# Side-chain replacements in a minibinder against NrdI

A loop tyrosine, flanked by glycines and aspartates, was the landmark of this site on the target, the protein NrdI from the Terrabacteria group. The site also took in a second tyrosine-bearing loop and a helical surface rich in acidic residues.

Target sequence: MKVVYASRTGNVESIVNRLGVADPIQIETGGEEVHEDYILFTYTDGYGDVPVEVDDFLAANAKNLKGVVVSGDTSYGEAFCGAGSVIAEQYGVPVLYKVENEGSDDDIAQIKKVIA

Starting minibinder sequence: SEEREKEIKRLKIRIVQRMMRPVNRILVAILEEAAAKSPDGDKAPEPVRKALFNFIQSVKEKFTKIVDKLL

Modelled complex:
């Protein structure tokens, strides 16, 4: 399964690196293209916003999106990982896993299972 | 058609998200100031965190209703 990710402060990049997946695509501008089924890894902006570059990427690459893994900060309470819920509603895909920041080793093990 | 309905739903969600961005930025700044003044030094008190969440949810609901009326 292809991995596509966005990272602002390194948390999502740390997760993707620790998964050891081949040739992940980083979203930098939102103009990147994917022509195969993929899972999106994203961070959350504050109170549940989808990052601008992720929103732009998904508008152009919706067909092959199969699910989302979302990182967030529990200090936002019920808005924790809210970008995942927005994407799931918008594109009709599951939120596969919610993780705080870069996640624990147990989080990485669980993510490996849900993306297999 | 079903495809057109999905596209309209996606557009409505994008528009609401864009309307929410400045509100989100203001509330993050408020949360960070409350955290800095907190005895813990890292977290705003729970009543403040809950109030900000309830407020931004209320704003999102209002913006969603406006966008639904316009489209």
């Amino acid at each position: 399964m292809k991995v596509v990710y966005a990272s602002r402060t390194g948390n999502v990049e740390s997760i993707v690196n620790r998964l050891g997946v081949a040739d992940p695509i980083q979203i930098e501008t939102g103009g990147e293209e994917v022509h195969e089924d993929y899972i999106l890894f994203t961070y959350t902006d504050g109170y549940g916003d989808v990052p601008v570059e992720v929103d732009d990427f998904l508008a152009a690459n919706a067909k092959n999106l199969k699910g989302v893994v979302v990182s967030g900060d529990t200090s936002y309470g019920e808005a924790f990982c809210g970008a995942g819920s927005v994407i799931a509603e918008q594109y009709g895909v599951p939120v596969l896993y919610k993780v705080e920041n870069e996640g624990s080793d147990d989080d990485i093990a669980q993510i490996k299972k849900v993306i297999a | 058609s079903e495809e057109r309905e999905k596209e309209i739903k996606r557009l409505k969600i994008r528009i609401v998200q864009r309307m929410m961005r400045p509100v989100n930025r203001i509330l993050v700044a408020i949360l960070e100031e409350a955290a800095a003044k907190s005895p813990d030094g890292d977290k705003a008190p729970e009543p403040v965190r809950k109030a900000l969440f309830n407020f931004i949810q209320s704003v999102k609901e209002k913006f969603t209703k406006i966008v639904d009326k316009l489209l």

The 71-residue binder laid its first helix across the site, from target E89 and Q90 to target Y47 and Y76, while its second helix met the loops. All structures and binding effects here were computed rather than measured, and may be mistaken. Each round compared one binder replacement with the incumbent, the best design so far.

## Round 1: position 13

Replacing I with V at position 13 decreased predicted affinity. The isoleucine had rested against target E89 and Q90, and with valine the binder could not be placed reliably. Valine is one carbon smaller, so it may have filled this spot less well.

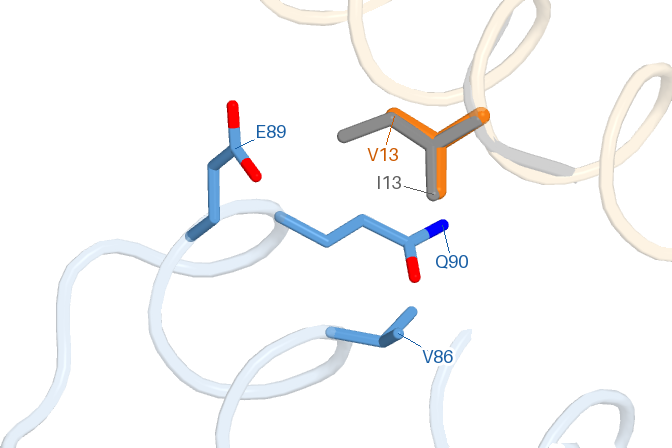
I to V at position 13, with the old side chain gray, the new one orange, and target V86, E89 and Q90 blue. Throughout, dashed lines are the polar contacts of just the one model drawn; the text follows the consensus of the predictions, so the two can differ.

## Round 2: position 18

R to A at position 18 left predicted affinity about the same, and was not kept. Salt bridges to target D55 and D56 disappeared, and alanine made no lasting contact. Binder R21 picked up a bridge to target D55, which may have compensated.

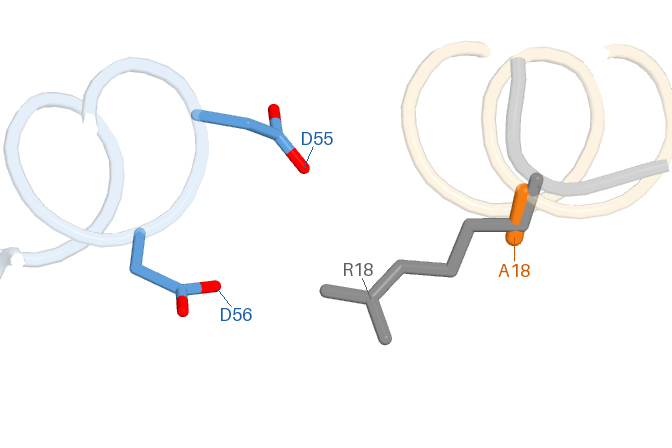
R to A at position 18, beside target D55 and D56.

## Round 3: position 17

Q to R at position 17 was expected to reduce affinity greatly. Glutamine had lain against target V86, whereas the arginine variant gave no dependable binding arrangement. A longer, charged side chain was perhaps hard to accommodate beside this nonpolar residue.

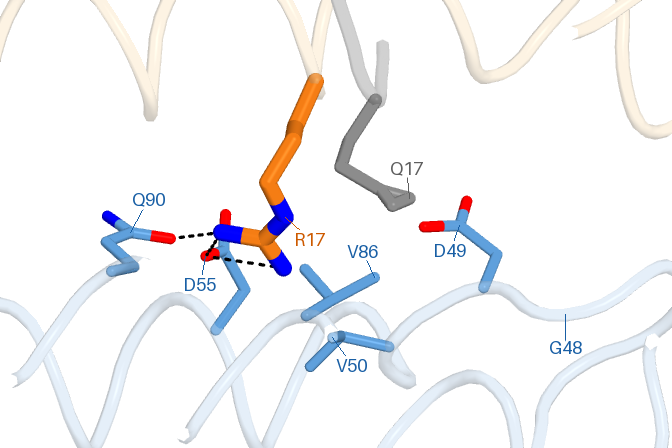
Q to R at position 17, with target residues including V50, D55, V86 and Q90.

## Round 4: position 52

Predicted affinity held steady with L to V at position 52. Valine settled against target Y47, which leucine had only grazed, and binder R21 gained a salt bridge to target D45. However, binder N24 lost its hydrogen bond to that aspartate's backbone, and binder L27 left target Y47. These shifts apparently cancelled, and leucine stayed.

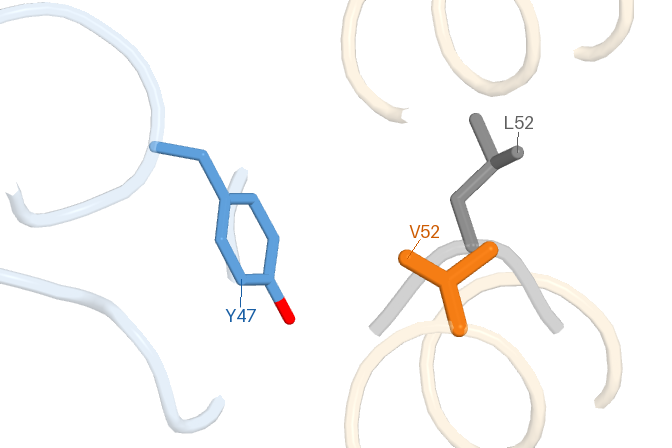
L to V at position 52, next to target Y47.

## Round 5: position 13

With I to Q at position 13, predicted affinity decreased. Isoleucine's packing against target E89 and Q90 gave way to an uncertain placement of the binder. Although both target residues have polar tips, their carbon stems probably suited a nonpolar partner.

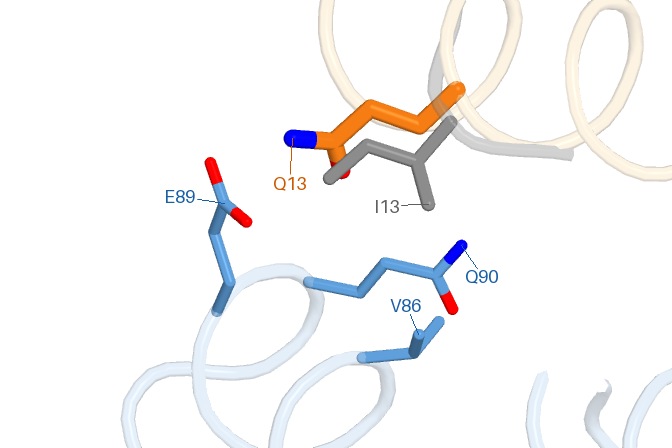
I to Q at position 13, near target V86, E89 and Q90.

## Round 6: position 14

R to L at position 14 was expected to reduce affinity. Arginine had formed salt bridges with target D55 and D56, while leucine merely brushed target D55 and Q90. Losing the positive charge opposite this acidic pair was the likely cost.

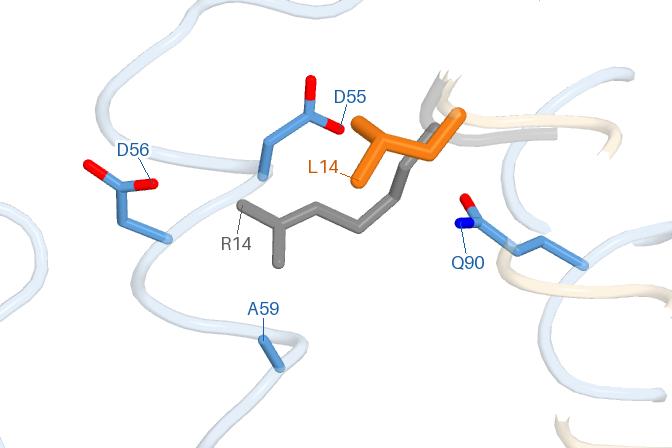
R to L at position 14, with target D55, D56, A59 and Q90.

## Round 7: position 21

Predicted affinity decreased sharply with R to L at position 21. Arginine had hydrogen-bonded to the backbone of target V50 and leaned on target V52. No trustworthy complex emerged with leucine, whose shorter, uncharged side chain presumably could not supply the polar interactions.

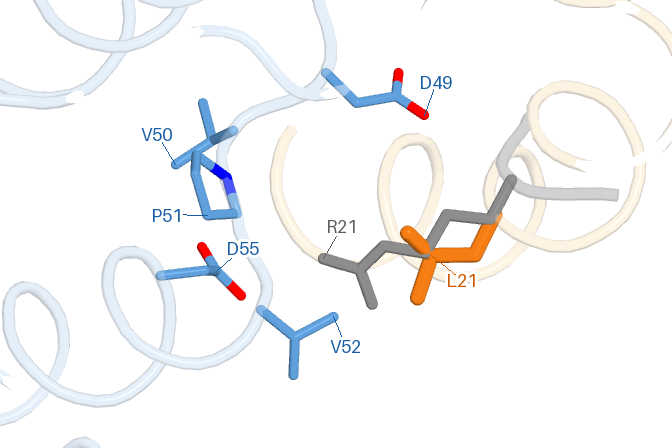
R to L at position 21, with target residues including V50, V52 and D55.

## Round 8: position 38

S to A at position 38 made no appreciable difference to predicted affinity. This position lay in a binder loop, where neither side chain engaged the target consistently. The starting design remained the incumbent.

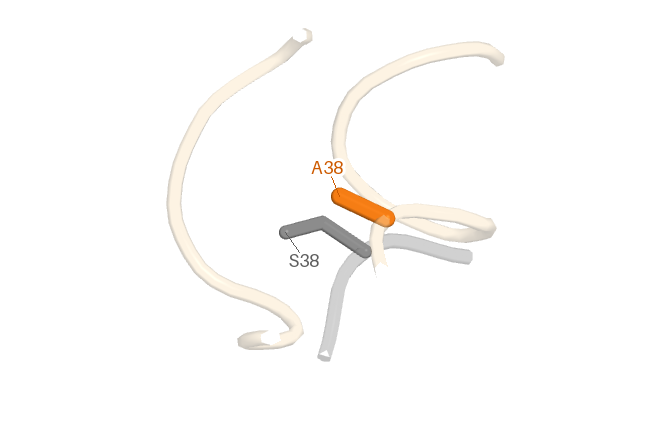
S to A at position 38, with no target residue close enough to draw.

## Round 9: position 31

L to H at position 31 increased predicted affinity and was carried forward. Leucine had touched target Y76; histidine kept that contact, and both packed against and hydrogen-bonded to target Y47. A polar ring plausibly suited these tyrosines, which offer aromatic faces as well as hydroxyl groups.

Elsewhere, binder R14 reached target A59, and binder R49 engaged target S75 and Y76. Binder N24 stopped packing against target Y47, and binder V28 left both tyrosines.

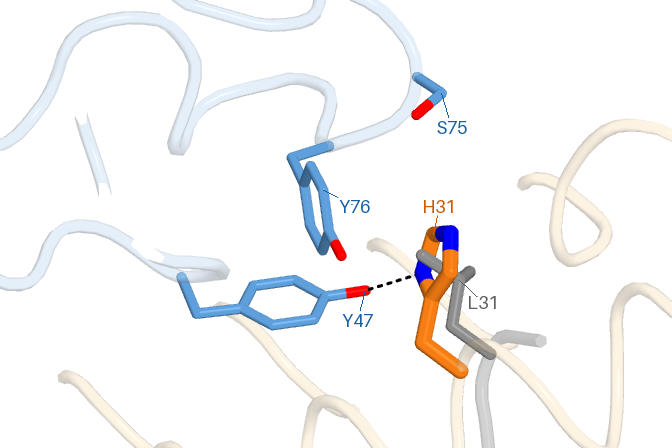
L to H at position 31, beside target Y47, S75 and Y76.

## Round 10: position 13

Against the new incumbent, I to N at position 13 caused a large decrease in predicted affinity. Asparagine still touched target Q90 but not E89. Binder K9 also lost its hold on target E89, and the backbone of binder R10 lost its hydrogen bond to target Q90. The small polar residue seemed to loosen this whole end of the helix.

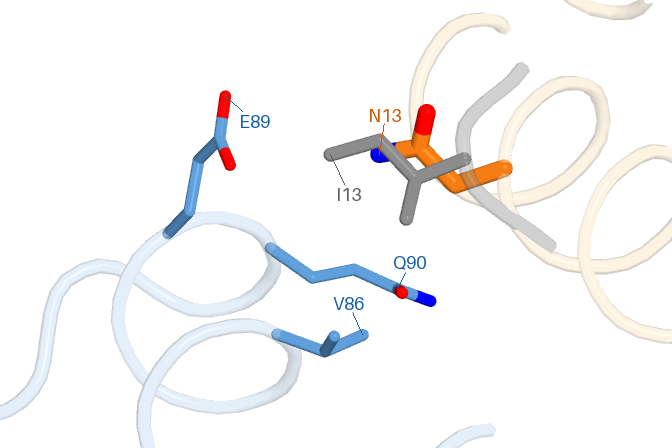
I to N at position 13, with target V86, E89 and Q90.

## Round 11: position 10

R to V at position 10 decreased predicted affinity. Valine preserved both the backbone hydrogen bond to target Q90 and the packing against target Q90 and Y91, so the contacts did not explain the loss.

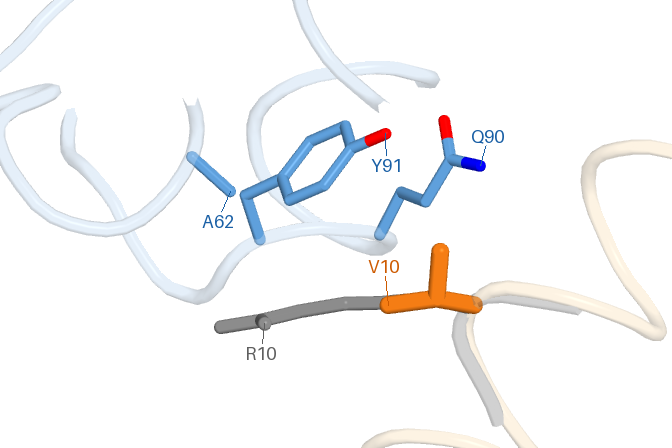
R to V at position 10, near target A62, Q90 and Y91.

## Round 12: position 13

I to T at position 13 was expected to reduce affinity substantially. Threonine retained target Q90 but lost E89, and the hydrogen bonds from binder K9 and R10 vanished. Binder Q17 shifted from target V86 to V50. Threonine and valine both branch like isoleucine, so the results here suggested a need for sufficient nonpolar bulk as well.

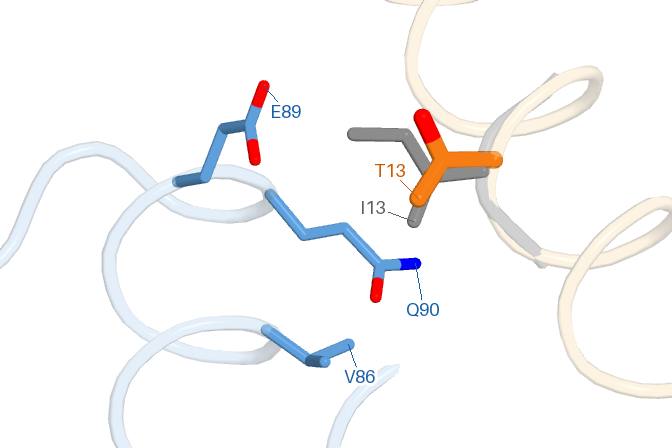
I to T at position 13, beside target V86, E89 and Q90.

## Round 13: position 17

Predicted affinity was essentially unchanged by Q to S at position 17, and glutamine stayed. Serine hardly reached target V86, binder R18 gained a salt bridge to target D55, and binder R14 left target A59. The position appeared to tolerate a small residue much more readily than a long, charged one.

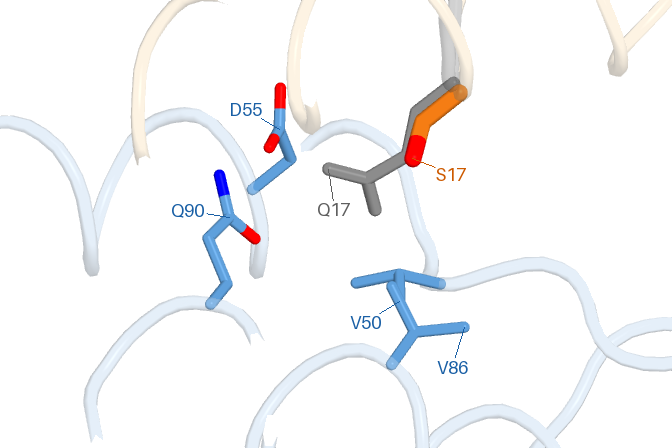
Q to S at position 17, with target V50, D55, V86 and Q90.

## Round 14: position 49

R to V at position 49 produced a large increase in predicted affinity and joined H31 in the incumbent. Arginine had hydrogen-bonded to the backbone of target S75 and touched target Y76. Valine gave up that bond but nestled against both target Y47 and Y76.

Binder F53 also reached target Y47 and binder Q17 reached target V50, while binder R14 and K43 lost touch with target A59 and S75, respectively. Compact nonpolar packing around the tyrosines probably outweighed these losses.

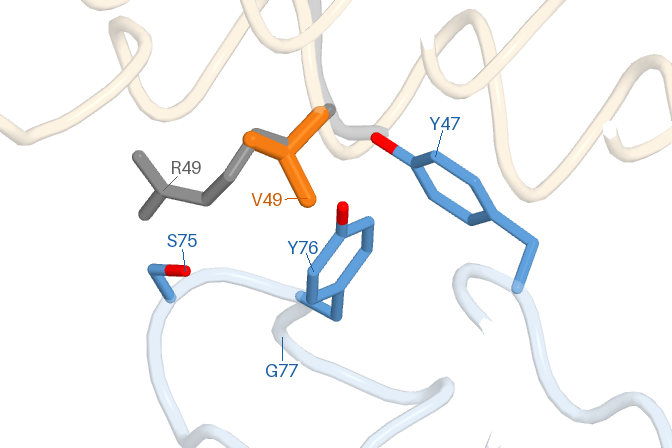
R to V at position 49, near target Y47, S75, Y76 and G77.

## Round 15: position 53

With F to L at position 53, predicted affinity decreased steeply. Leucine met the same target residues, Y47, E78 and A79, but binder V49 lost contact with target Y47. The broad aromatic ring may have filled this space more fully and supported its neighbour's packing.

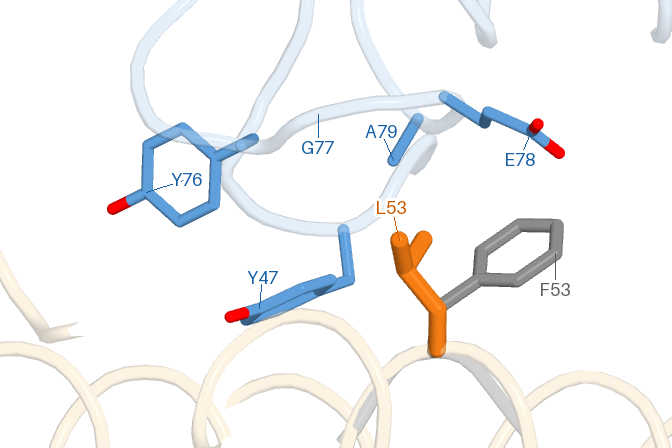
F to L at position 53, with target residues including Y47, E78 and A79.

## Round 16: position 28

V to M at position 28 was expected to leave affinity much as it was. Methionine added target D45 to valine's contact with target G46, but the extra reach along the loop brought no evident benefit. Valine was retained.

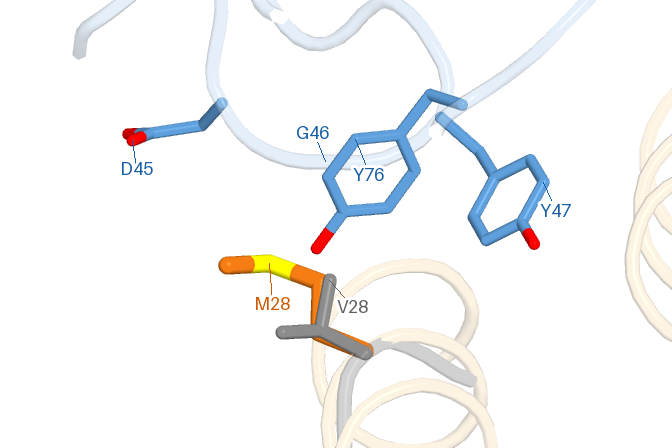
V to M at position 28, beside target D45, G46, Y47 and Y76.

## Round 17: position 10

R to D at position 10 greatly decreased predicted affinity. The packing against target Q90 and Y91 and the backbone hydrogen bond dwindled to a faint contact with Q90. Binder K9 lost its hydrogen bond to target E89, binder I13 slipped off that residue, and binder Q17 left target V50. A short, negative side chain was probably a poor match for this acidic surface.

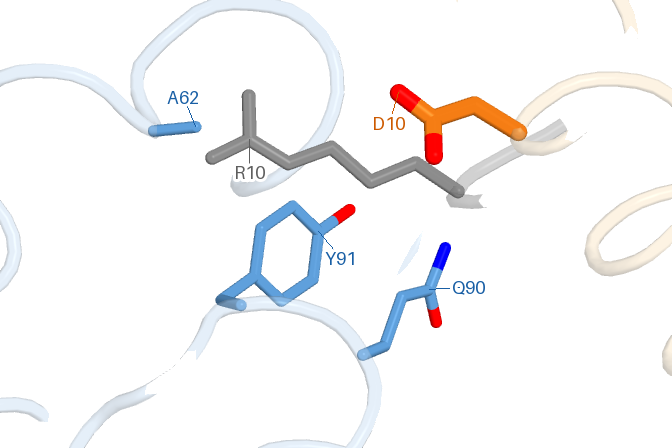
R to D at position 10, with target A62, Q90 and Y91.

## Round 18: position 56

I to K at position 56 was expected to enhance affinity, and was kept. Isoleucine had simply rested on target Y47. Lysine maintained that packing while adding a hydrogen bond to the tyrosine's backbone and a salt bridge to target D49. Its carbon chain could apparently serve the ring while its charged tip reached polar partners. Binder R14 also regained target A59.

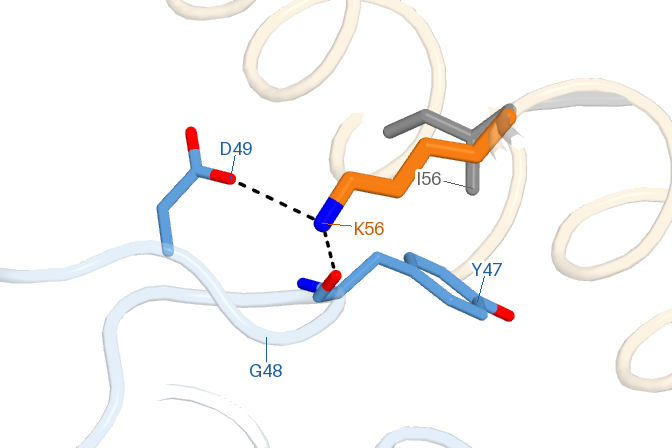
I to K at position 56, next to target Y47, G48 and D49.

## The final design

The best design combined L to H at position 31, R to V at position 49 and I to K at position 56. Its predicted affinity was far higher than that of the start, and its interface was modelled with confidence.

Final sequence: SEEREKEIKRLKIRIVQRMMRPVNRILVAIHEEAAAKSPDGDKAPEPVVKALFNFKQSVKEKFTKIVDKLL

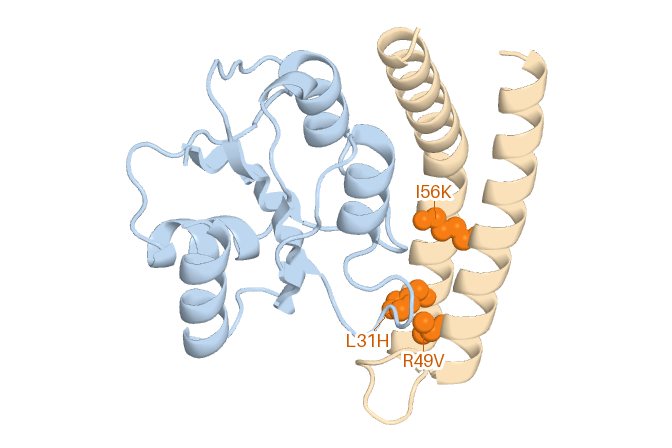
The whole final complex, with the target pale blue, the binder pale orange and the side chains that differ from the start as orange spheres.

## What this target wants from a binder

The predictions favored surrounding target Y47 and Y76 with complementary side chains: a hydrogen-bonding ring at binder position 31, a compact nonpolar residue at 49, an aromatic ring at 53, and a lysine at 56 that reached target D49. Binder N24 hydrogen-bonded to the loop bearing target Y47, although its importance went untested.

Along the target's helices, they favored isoleucine at binder position 13, against target E89 and Q90, and arginine at binder positions 10, 14 and 21. In the final model, binder R10 lay against target Q90 and Y91, binder R14 paired with target D55 and D56, and binder R21 paired with target D55. Binder positions 18, 28, 38 and 52 each tolerated the one alternative tried, and 17 accepted serine.

The predictions disfavored smaller or polar residues at binder position 13, valine and especially aspartate at 10, arginine at 17, and leucine in place of the arginines at 14 and 21 or the phenylalanine at 53.